User: The target is Thioesterase superfamily protein, from candidate division Hyd24-12 bacterium ADurb.Bin004, and the binder is a 94-residue minibinder.
Target sequence: MDFDRSDDYCFVCGMSNPSGLRLRPEASDGSCSFEWIPTRELQGWPGITHGGVVTALLDEAMAYASMSIGGRYATAQIAVSFHRPVRTGVPALVRAKVEESRGRRVKTSGEILQGGEVLASGSAVFIRTGG
Starting binder sequence: SSELTVDRDGNARYVATYGDRVVRATARRRERNGRRYLTATATTTDRRSGRLLAEGTMIERYDGTESVSVRSIGVPPAPIYYAFLRVMTAARDS

The predicted pose of the binder on its target:
């Protein structure tokens, strides 16, 4: 394994796997939630978490929600809307749920909240690949 | 390996190779009704065949609102999220 942590490939692997961010998602019965404190290393504007990071977290939360109803899944489509800035240094609640499951397709929704306010919301379609 | 460049107009371009996949993204400064905003597009392609495996768009408006949309066919979309981070940051700062 290449030790060079500046390799974009290794960084991307960490971004696509919330366990690399030391997160502990709680997922069951088609729902997922966890808390996370955004750090300044992941900000876009000063004090504000970059939209790409927010998208990655929502993707992962919705994937965990999908896996909690059984199987393994790949993201086919994701869309995220950012309503207000996700602030660094403030605990954020990330949650997701399965909205519909038909055949191999699972539709999900997700939200990121700080202080009880929804700051970003997303939806995704997953395709079952195994399990 | 990866490369990030910014041209004189503030447009950013990112290219990265991840094994058998290539991720390309561009971000551009835009203006509408006197208000500036940023747009980005990105793709993941198979390195050998050039087949499109994922694509996405991102918009960051002057009021700070954003939207992201990504579609993927059998590959993780996360490299596109990172590419958006790289090009949008570079375009914003230039």
Structures and outcomes alike are computed here: every change in binding is a prediction, not a measurement. The first round makes three changes at once: E to R at position 60 and E to P at position 66, both on strands, and Y to F at position 81 on the helix. How does the binder fare?

Advisor: The combination is predicted to be strongly deleterious, so the starting design stays the current lead. Before the changes, the binder's E60 hydrogen-bonds to and packs against target W45. E66 pairs backbone to backbone with target F82 and also rests on it. Y81 reaches into a pocket lined by target G52, T55, A56, D59 and I78, with a hydrogen bond to D59. Afterwards the model finds no reliable placement for any of the three, so there are no new contacts to compare. Proline suits a paired strand poorly, and phenylalanine lacks the hydroxyl that tyrosine can offer D59. Either could plausibly contribute, but the round can't say which change does the harm.

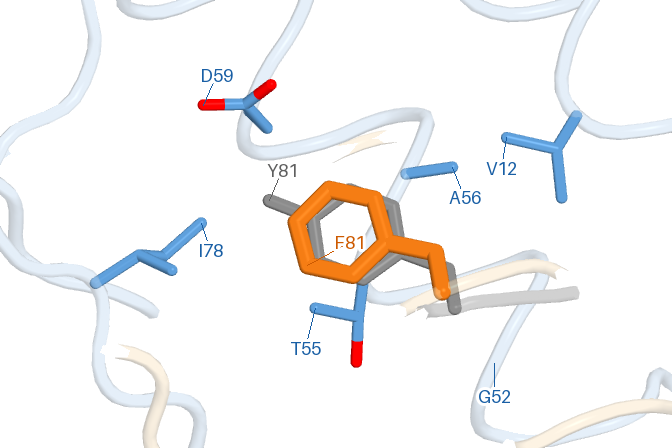
Close-up of Y81F, with the old side chain in gray, the new one in orange and target residues V12, G52, T55, A56, D59 and I78 in blue. In every panel, a dashed line is a polar contact in that particular model; the text counts only contacts that most of the models share.

User: What if position 66 changes alone, E to N, on that same strand?

Advisor: Predicted binding is essentially unchanged, and the current lead stays as it is. N66 keeps both things E66 does: the backbone pairing with target F82 and the packing against it. The strand pairing runs through the backbone, so it probably depends little on whether this side chain carries a charge.

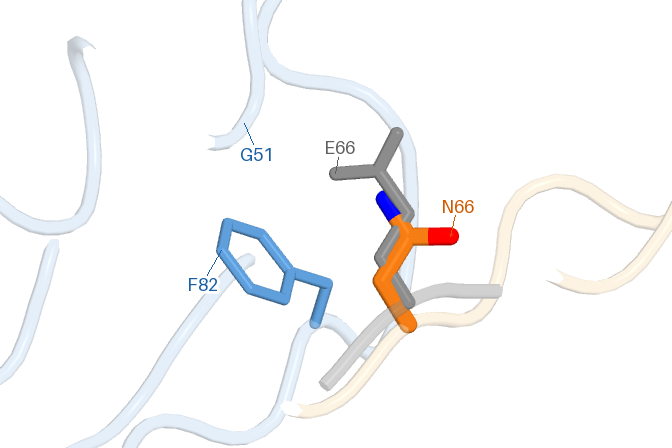
Close-up of E66N beside target residues G51 and F82.

User: Now P to I at position 79, near the start of the helix.

Advisor: The modelled interaction gets weaker, so the change is not kept. P79 has no steady contact with the target in the current lead. I79 does gain one, packing against target D8, while elsewhere the binder's R71 loses its packing on target Q77. A new contact is not automatically a good one: a greasy isoleucine against a charged aspartate is probably a poor match.

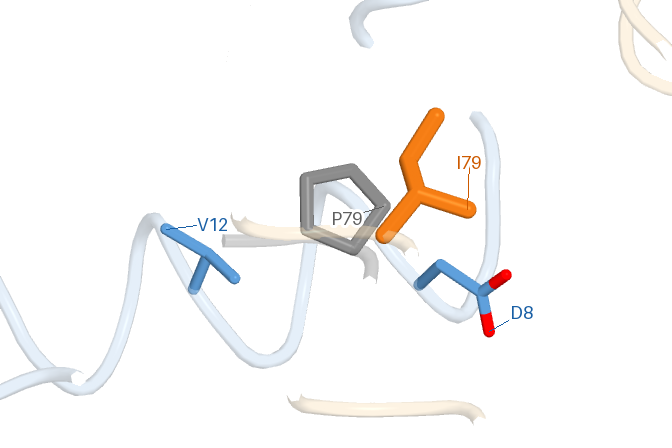
Close-up of P79I beside target residues D8 and V12.

User: Another triple: E to W at position 60 on its strand, with Y to V at position 81 and R to V at position 92, both on the helix.

Advisor: This set is predicted to be deleterious by a wide margin, and the current lead stands. The binder gives up E60's hydrogen bond and packing at target W45, Y81's pocket contacts with its hydrogen bond to D59, and R92's packing on W45. Again the model offers no dependable placement for the replacements. Valine is smaller than tyrosine and cannot hydrogen-bond through its side chain, so it probably fills the Y81 pocket less well. Still, three changes came together, and none can be blamed alone.

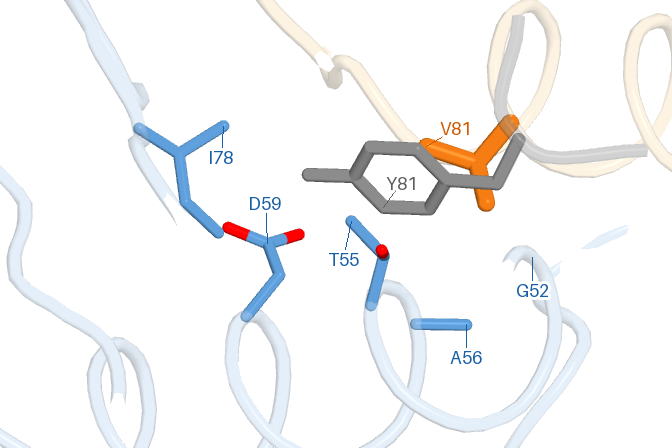
Close-up of Y81V beside target residues G52, T55, A56, D59 and I78.

User: Position 85, further along the helix, goes from L to F by itself. What happens?

Advisor: Predicted binding is improved, and F85 is carried forward in the new current lead. L85 packs on target H50 and also hydrogen-bonds to it through the binder's own backbone. F85 keeps the packing, but the hydrogen bond is no longer seen. The likely reason for the gain is that a larger, aromatic side chain suits the histidine better than leucine does, enough to outweigh the lost bond.

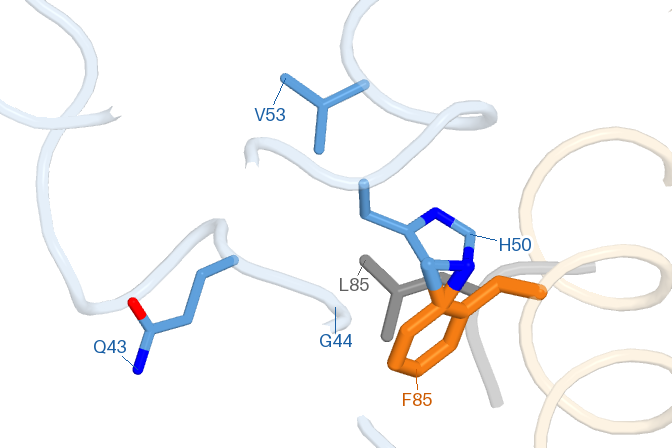
Close-up of L85F beside target residues Q43, G44, H50 and V53.

User: One helical turn on, position 89 changes from T to Y.

Advisor: This is predicted to be beneficial, and Y89 joins F85 in the current lead. T89 makes only marginal contact with target H50. Y89 packs against target G44, W45 and H50, and its side chain hydrogen-bonds to the backbone of G51. The binder also settles in a somewhat different position, so not all of the gain need come from this one residue. Even so, a large aromatic side chain with a hydroxyl plausibly suits a site that offers both rings and an exposed backbone.

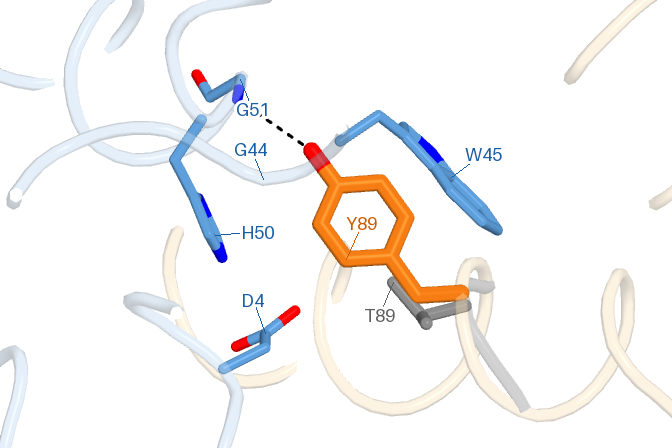
Close-up of T89Y beside target residues D4, G44, W45, H50 and G51.

User: Two changes next: L to I at position 38 on a strand, and Y to F at position 82 on the helix.

Advisor: The pair strengthens the modelled interaction, and both changes are carried forward. Position 38 has no steady target contact before or after. At position 82, Y82 packs on target F11, whereas F82 lies against target H50, G52, V53 and A56. The binder's placement shifts as well. Losing the hydroxyl probably makes the ring more at home on this largely nonpolar patch. The contacts point to position 82, but the two changes were not separated, so the credit stays shared.

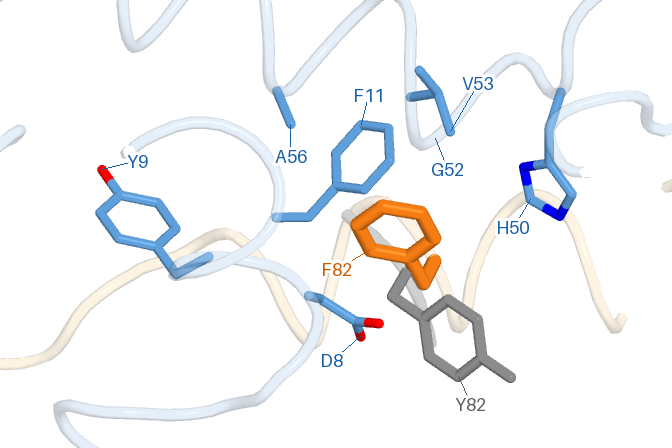
Close-up of Y82F beside target residues D8, Y9, F11, H50, G52, V53 and A56.

User: What about reversing a charge, R to E at position 71 on the strand that pairs with the target?

Advisor: The change is predicted to be neutral, and the current lead keeps R71. The arginine packs on target Q77, while E71 makes only glancing contact with target A76 and Q77. Glutamine is uncharged, which may be why the sign of the charge matters little here. It also suggests that R71's packing on Q77 is not a contact the design leans on heavily.

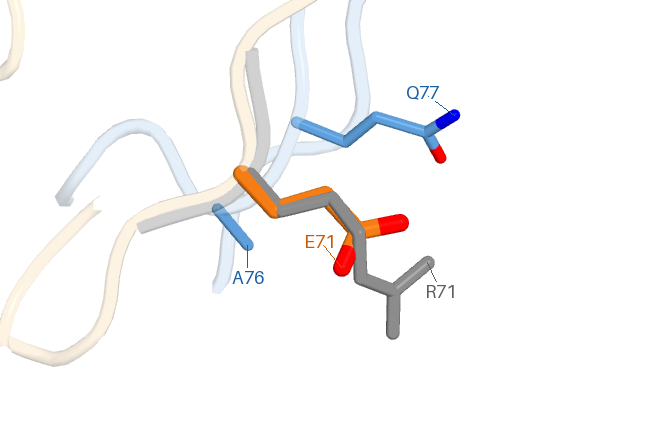
Close-up of R71E beside target residues A76 and Q77.

User: Back to position 89 on the helix, now Y to I.

Advisor: Predicted binding is sharply reduced, so Y89 stays. Isoleucine still packs on target W45, but the contacts with G44 and H50 disappear, along with the hydrogen bond to the G51 backbone. The binder also shifts on the target. Isoleucine is greasy but smaller, and has no polar group to replace the hydroxyl. That probably explains much of the loss.

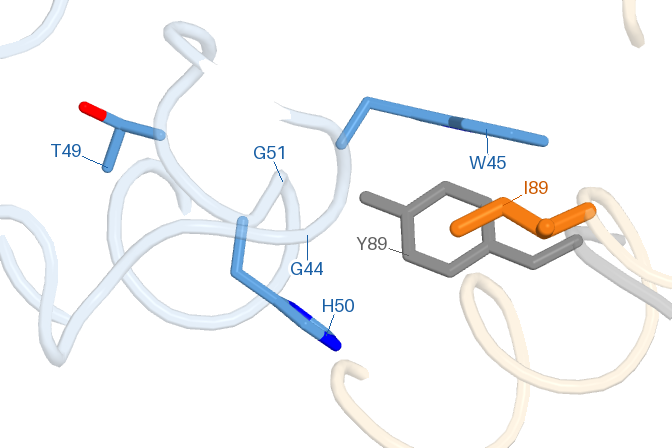
Close-up of Y89I beside target residues G44, W45, T49, H50 and G51.

User: Position 76 lies in the loop before the helix. P to H there?

Advisor: Predicted binding is about the same, and the current lead is kept. P76 packs on target D4; H76 leaves that spot and only grazes target D59, with a shift in the binder's placement. The loop seems tolerant here, though the contacts don't show what offsets the lost packing.

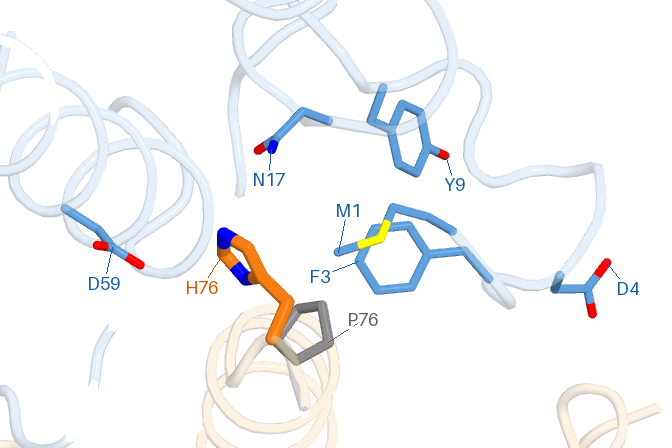
Close-up of P76H beside target residues M1, F3, D4, Y9, N17 and D59.

User: Two strand changes together: Y to L at position 18 and S to A at position 67.

Advisor: Together they are predicted to be neutral, and neither is adopted. In the current lead, Y18 has no steady contact with the target; L18 packs on target F11. Position 67 stays at the margin of target V80 and S81 with either residue. One extra greasy contact at F11 evidently adds little in the model, and the contacts don't say why.

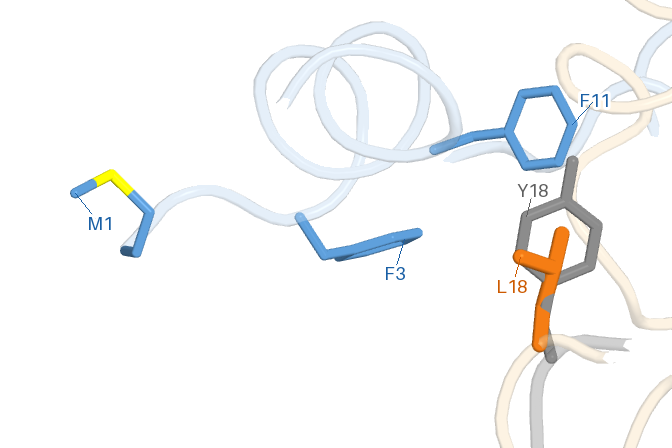
Close-up of Y18L beside target residues M1, F3 and F11.

User: And S to V at position 69, on the same strand as 67?

Advisor: No meaningful change is predicted, so S69 stays. Serine only skims target I78 and A79, while V69 packs properly on A79. Meanwhile R92, on the helix, loses its packing on target W45. The small gain and the small loss may simply cancel.

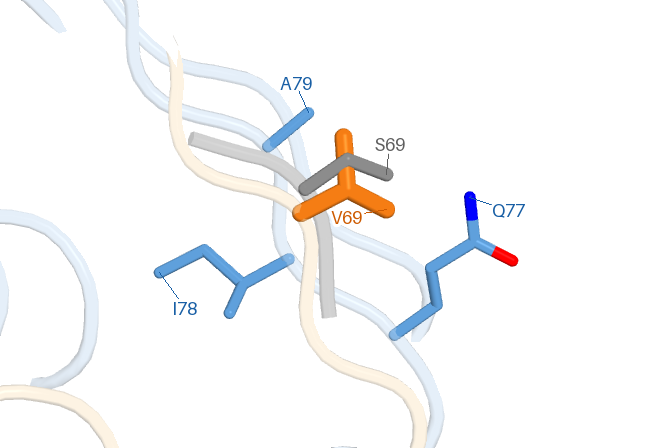
Close-up of S69V beside target residues Q77, I78 and A79.

User: Now S to R at position 69, Y to I at position 89 and D to R at position 93, near the end of the helix, all at once.

Advisor: The set is predicted to be deleterious, and the current lead remains. R69 packs on target A79, and R93 rests on target W45 just as D93 does. I89, however, keeps only W45 and loses G44, H50 and the hydrogen bond to the G51 backbone. Losing the tyrosine is the likeliest cause, since the same change is costly by itself. The drop is smaller here than for that single change, and the contacts don't settle whether either arginine helps.

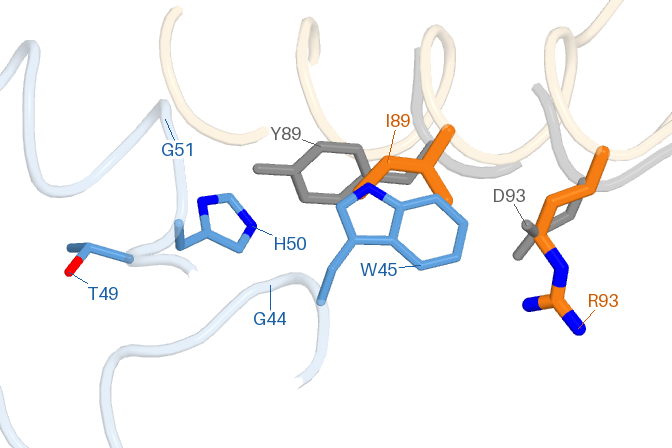
Close-up of Y89I and D93R beside target residues G44, W45, T49, H50 and G51.

User: If position 89 needs a polar group, would K do in place of Y?

Advisor: Not according to the model: Y to K at position 89 makes the predicted interaction weaker, and Y89 stays. The lysine packs on target W45 but misses G44 and H50, and no hydrogen bond to the G51 backbone appears. Lysine has length and a polar end but no ring, so it probably cannot cover the same surface.

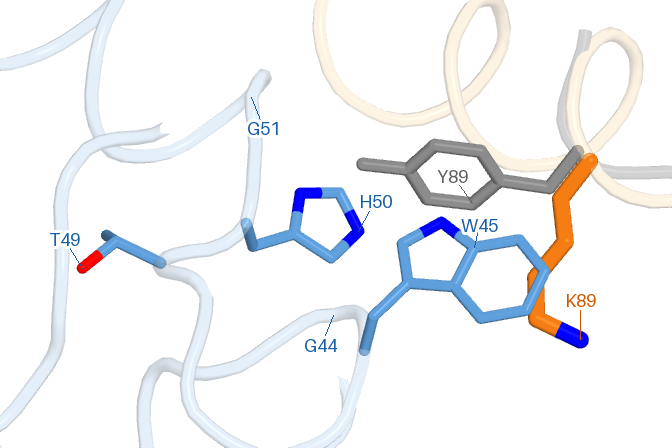
Close-up of Y89K beside target residues G44, W45, T49, H50 and G51.

User: D to P at position 93 alone, then.

Advisor: Predicted binding is unchanged, and D93 is retained. The aspartate packs on target W45, and the proline makes no steady contact at all. As other binder residues also lean on W45, this one is probably dispensable.

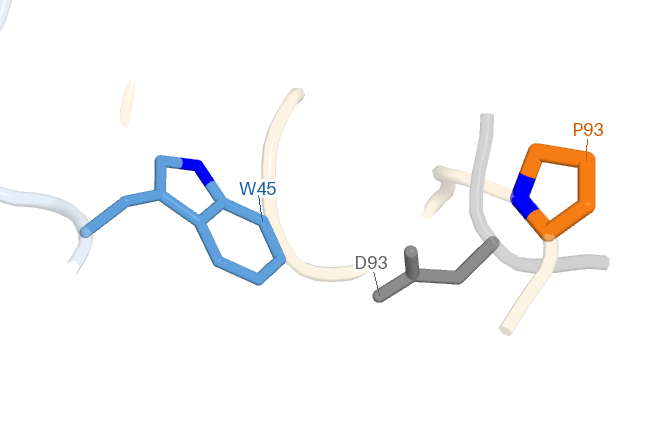
Close-up of D93P beside target residue W45.

User: Three changes again: Y to A at position 62 in a loop, E to A at position 66 on the pairing strand, and P to L at position 77 at the start of the helix.

Advisor: The trio is predicted to be beneficial, and all three enter the current lead. Position 62 has no steady target contact either way. A66 keeps the backbone pairing with target F82 and the packing on it, and L77 packs on target T75 as P77 does. Nearby, the binder's V68 gains packing on target V80. The contacts hardly differ, so they don't fully explain the gain, and no single change can claim it.

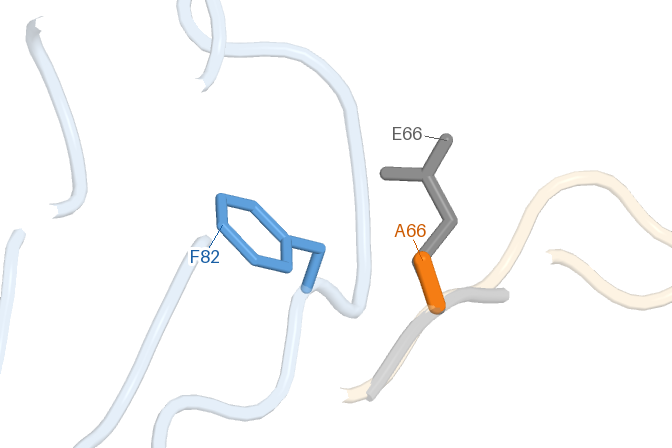
Close-up of E66A beside target residue F82.

User: Next, G to D at position 74 in the loop after the strand, with F to H at position 82 on the helix.

Advisor: Predicted binding is reduced, and the current lead keeps G74 and F82. The phenylalanine lies on target H50, G52 and V53. H82 leaves them for target D8, F11 and V12, with a hydrogen bond to D8. Other binder residues turn the same way: Y14 hydrogen-bonds to D8, and Y18 and P79 pack on V12. D74 barely brushes target A74, much as the glycine does with A74 and T75. The new contacts apparently don't repay what is lost, perhaps because a more polar ring suits the H50 patch less, though the two changes came together.

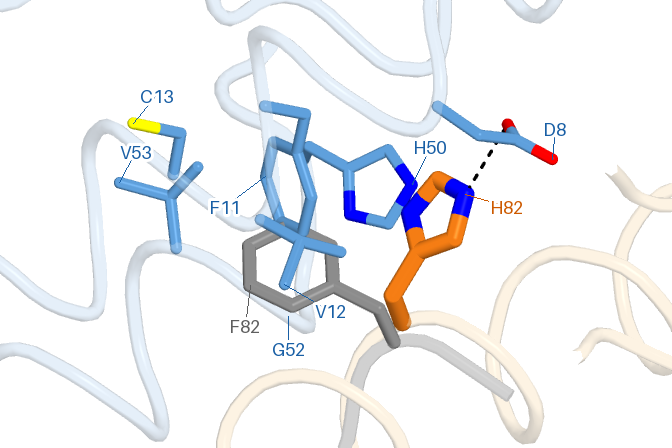
Close-up of F82H beside target residues D8, F11, V12, C13, H50, G52 and V53.

User: Position 68 sits mid-strand. What does V to Y do there?

Advisor: It is predicted to be severely deleterious, and V68 stays. Valine pairs backbone to backbone with target V80 and packs on V80 and F82; Y68 keeps only the packing on V80. The binder shifts, S72 loses its backbone pairing with target A76, and Y89 loses its packing on G44 and H50. Tyrosine is probably too bulky for this spot, and the disturbance reaches well beyond it.

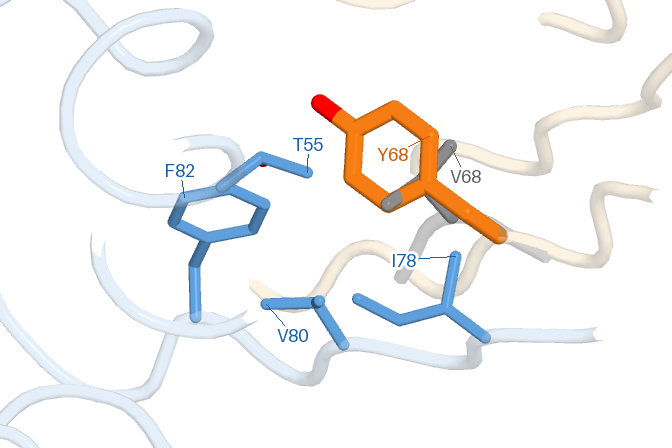
Close-up of V68Y beside target residues T55, I78, V80 and F82.

User: Would a gentler swap at 68 pass? Take V to I there, together with Y to W at position 18 on another strand and R to E at position 86 on the helix.

Advisor: The set is predicted to be neutral, so the current lead is unchanged. I68 keeps the backbone pairing with target V80 and the packing on F82, but not the packing on V80. W18 gains packing on target F3, and E86 gains a hydrogen bond to target H50, where Y18 and R86 have no steady contact. Isoleucine is close to valine in size and character, which probably lets the strand stay paired. Why the extra contacts bring no net gain isn't clear from the model.

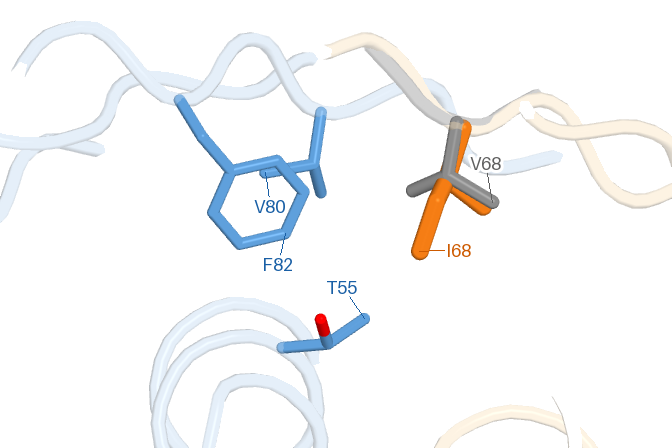
Close-up of V68I beside target residues T55, V80 and F82.

User: Which design comes out best overall, and how does it compare with the start?

Advisor: The best is the current lead as it now stands, carrying L38I, Y62A, E66A, P77L, Y82F, L85F and T89Y. Its predicted binding is far better than that of the starting design, and the model places its interface with confidence.
Final binder sequence: SSELTVDRDGNARYVATYGDRVVRATARRRERNGRRYITATATTTDRRSGRLLAEGTMIERADGTASVSVRSIGVPLAPIYFAFFRVMYAARDS

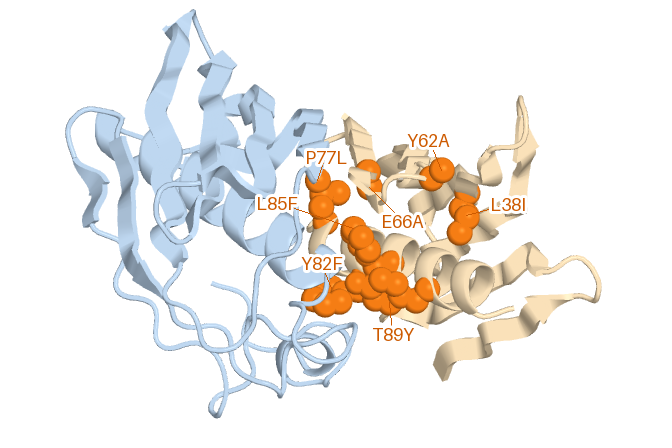
The whole final complex, with the target in pale blue, the binder in pale orange and the side chains that differ from the start as orange spheres.

User: So what does this target want from a binder?

Advisor: The predictions favor two elements working together: a strand that pairs with the target's edge, and a helix that sets aromatic side chains around H50.

On the strand, binder positions 66, 68, 70 and 72 pair through their backbones with target F82, V80, I78 and A76. Position 66 accepts E, N or A while keeping its pairing; P appears only in a set that fails badly, so it is best avoided with some caution. Position 68 favors a compact, branched, greasy side chain: V works, I is tolerated within a neutral set, and Y is very costly. V70 and S72 are never varied, so keeping them is the cautious choice. Positions 69 and 71 look more forgiving, since V at 69 and E at 71 are each neutral alone.

On the helix, position 89 gives the clearest lesson. Y beats T, I and K there, which favors a large aromatic side chain that can also hydrogen-bond to the G51 backbone. Position 85 favors F over L against H50. Position 82 seems to want a nonpolar aromatic: F arrives in a winning pair and H in a losing one, so the evidence is suggestive rather than clean. Y81 fills a pocket and hydrogen-bonds to D59. Both sets that replace it fail badly, but both also change E60, so keeping the two residues is prudent rather than proven necessary. L77 belongs to a successful set, without separate proof of its own value.

The thing to avoid is counting contacts as if all were equal. New ones near D8 accompany weaker predicted binding, while D93 can lose its hold on W45 at no predicted cost. The predictions favor protecting the strand pairing and the aromatic cluster around H50 first, and treating contacts at the margins as optional.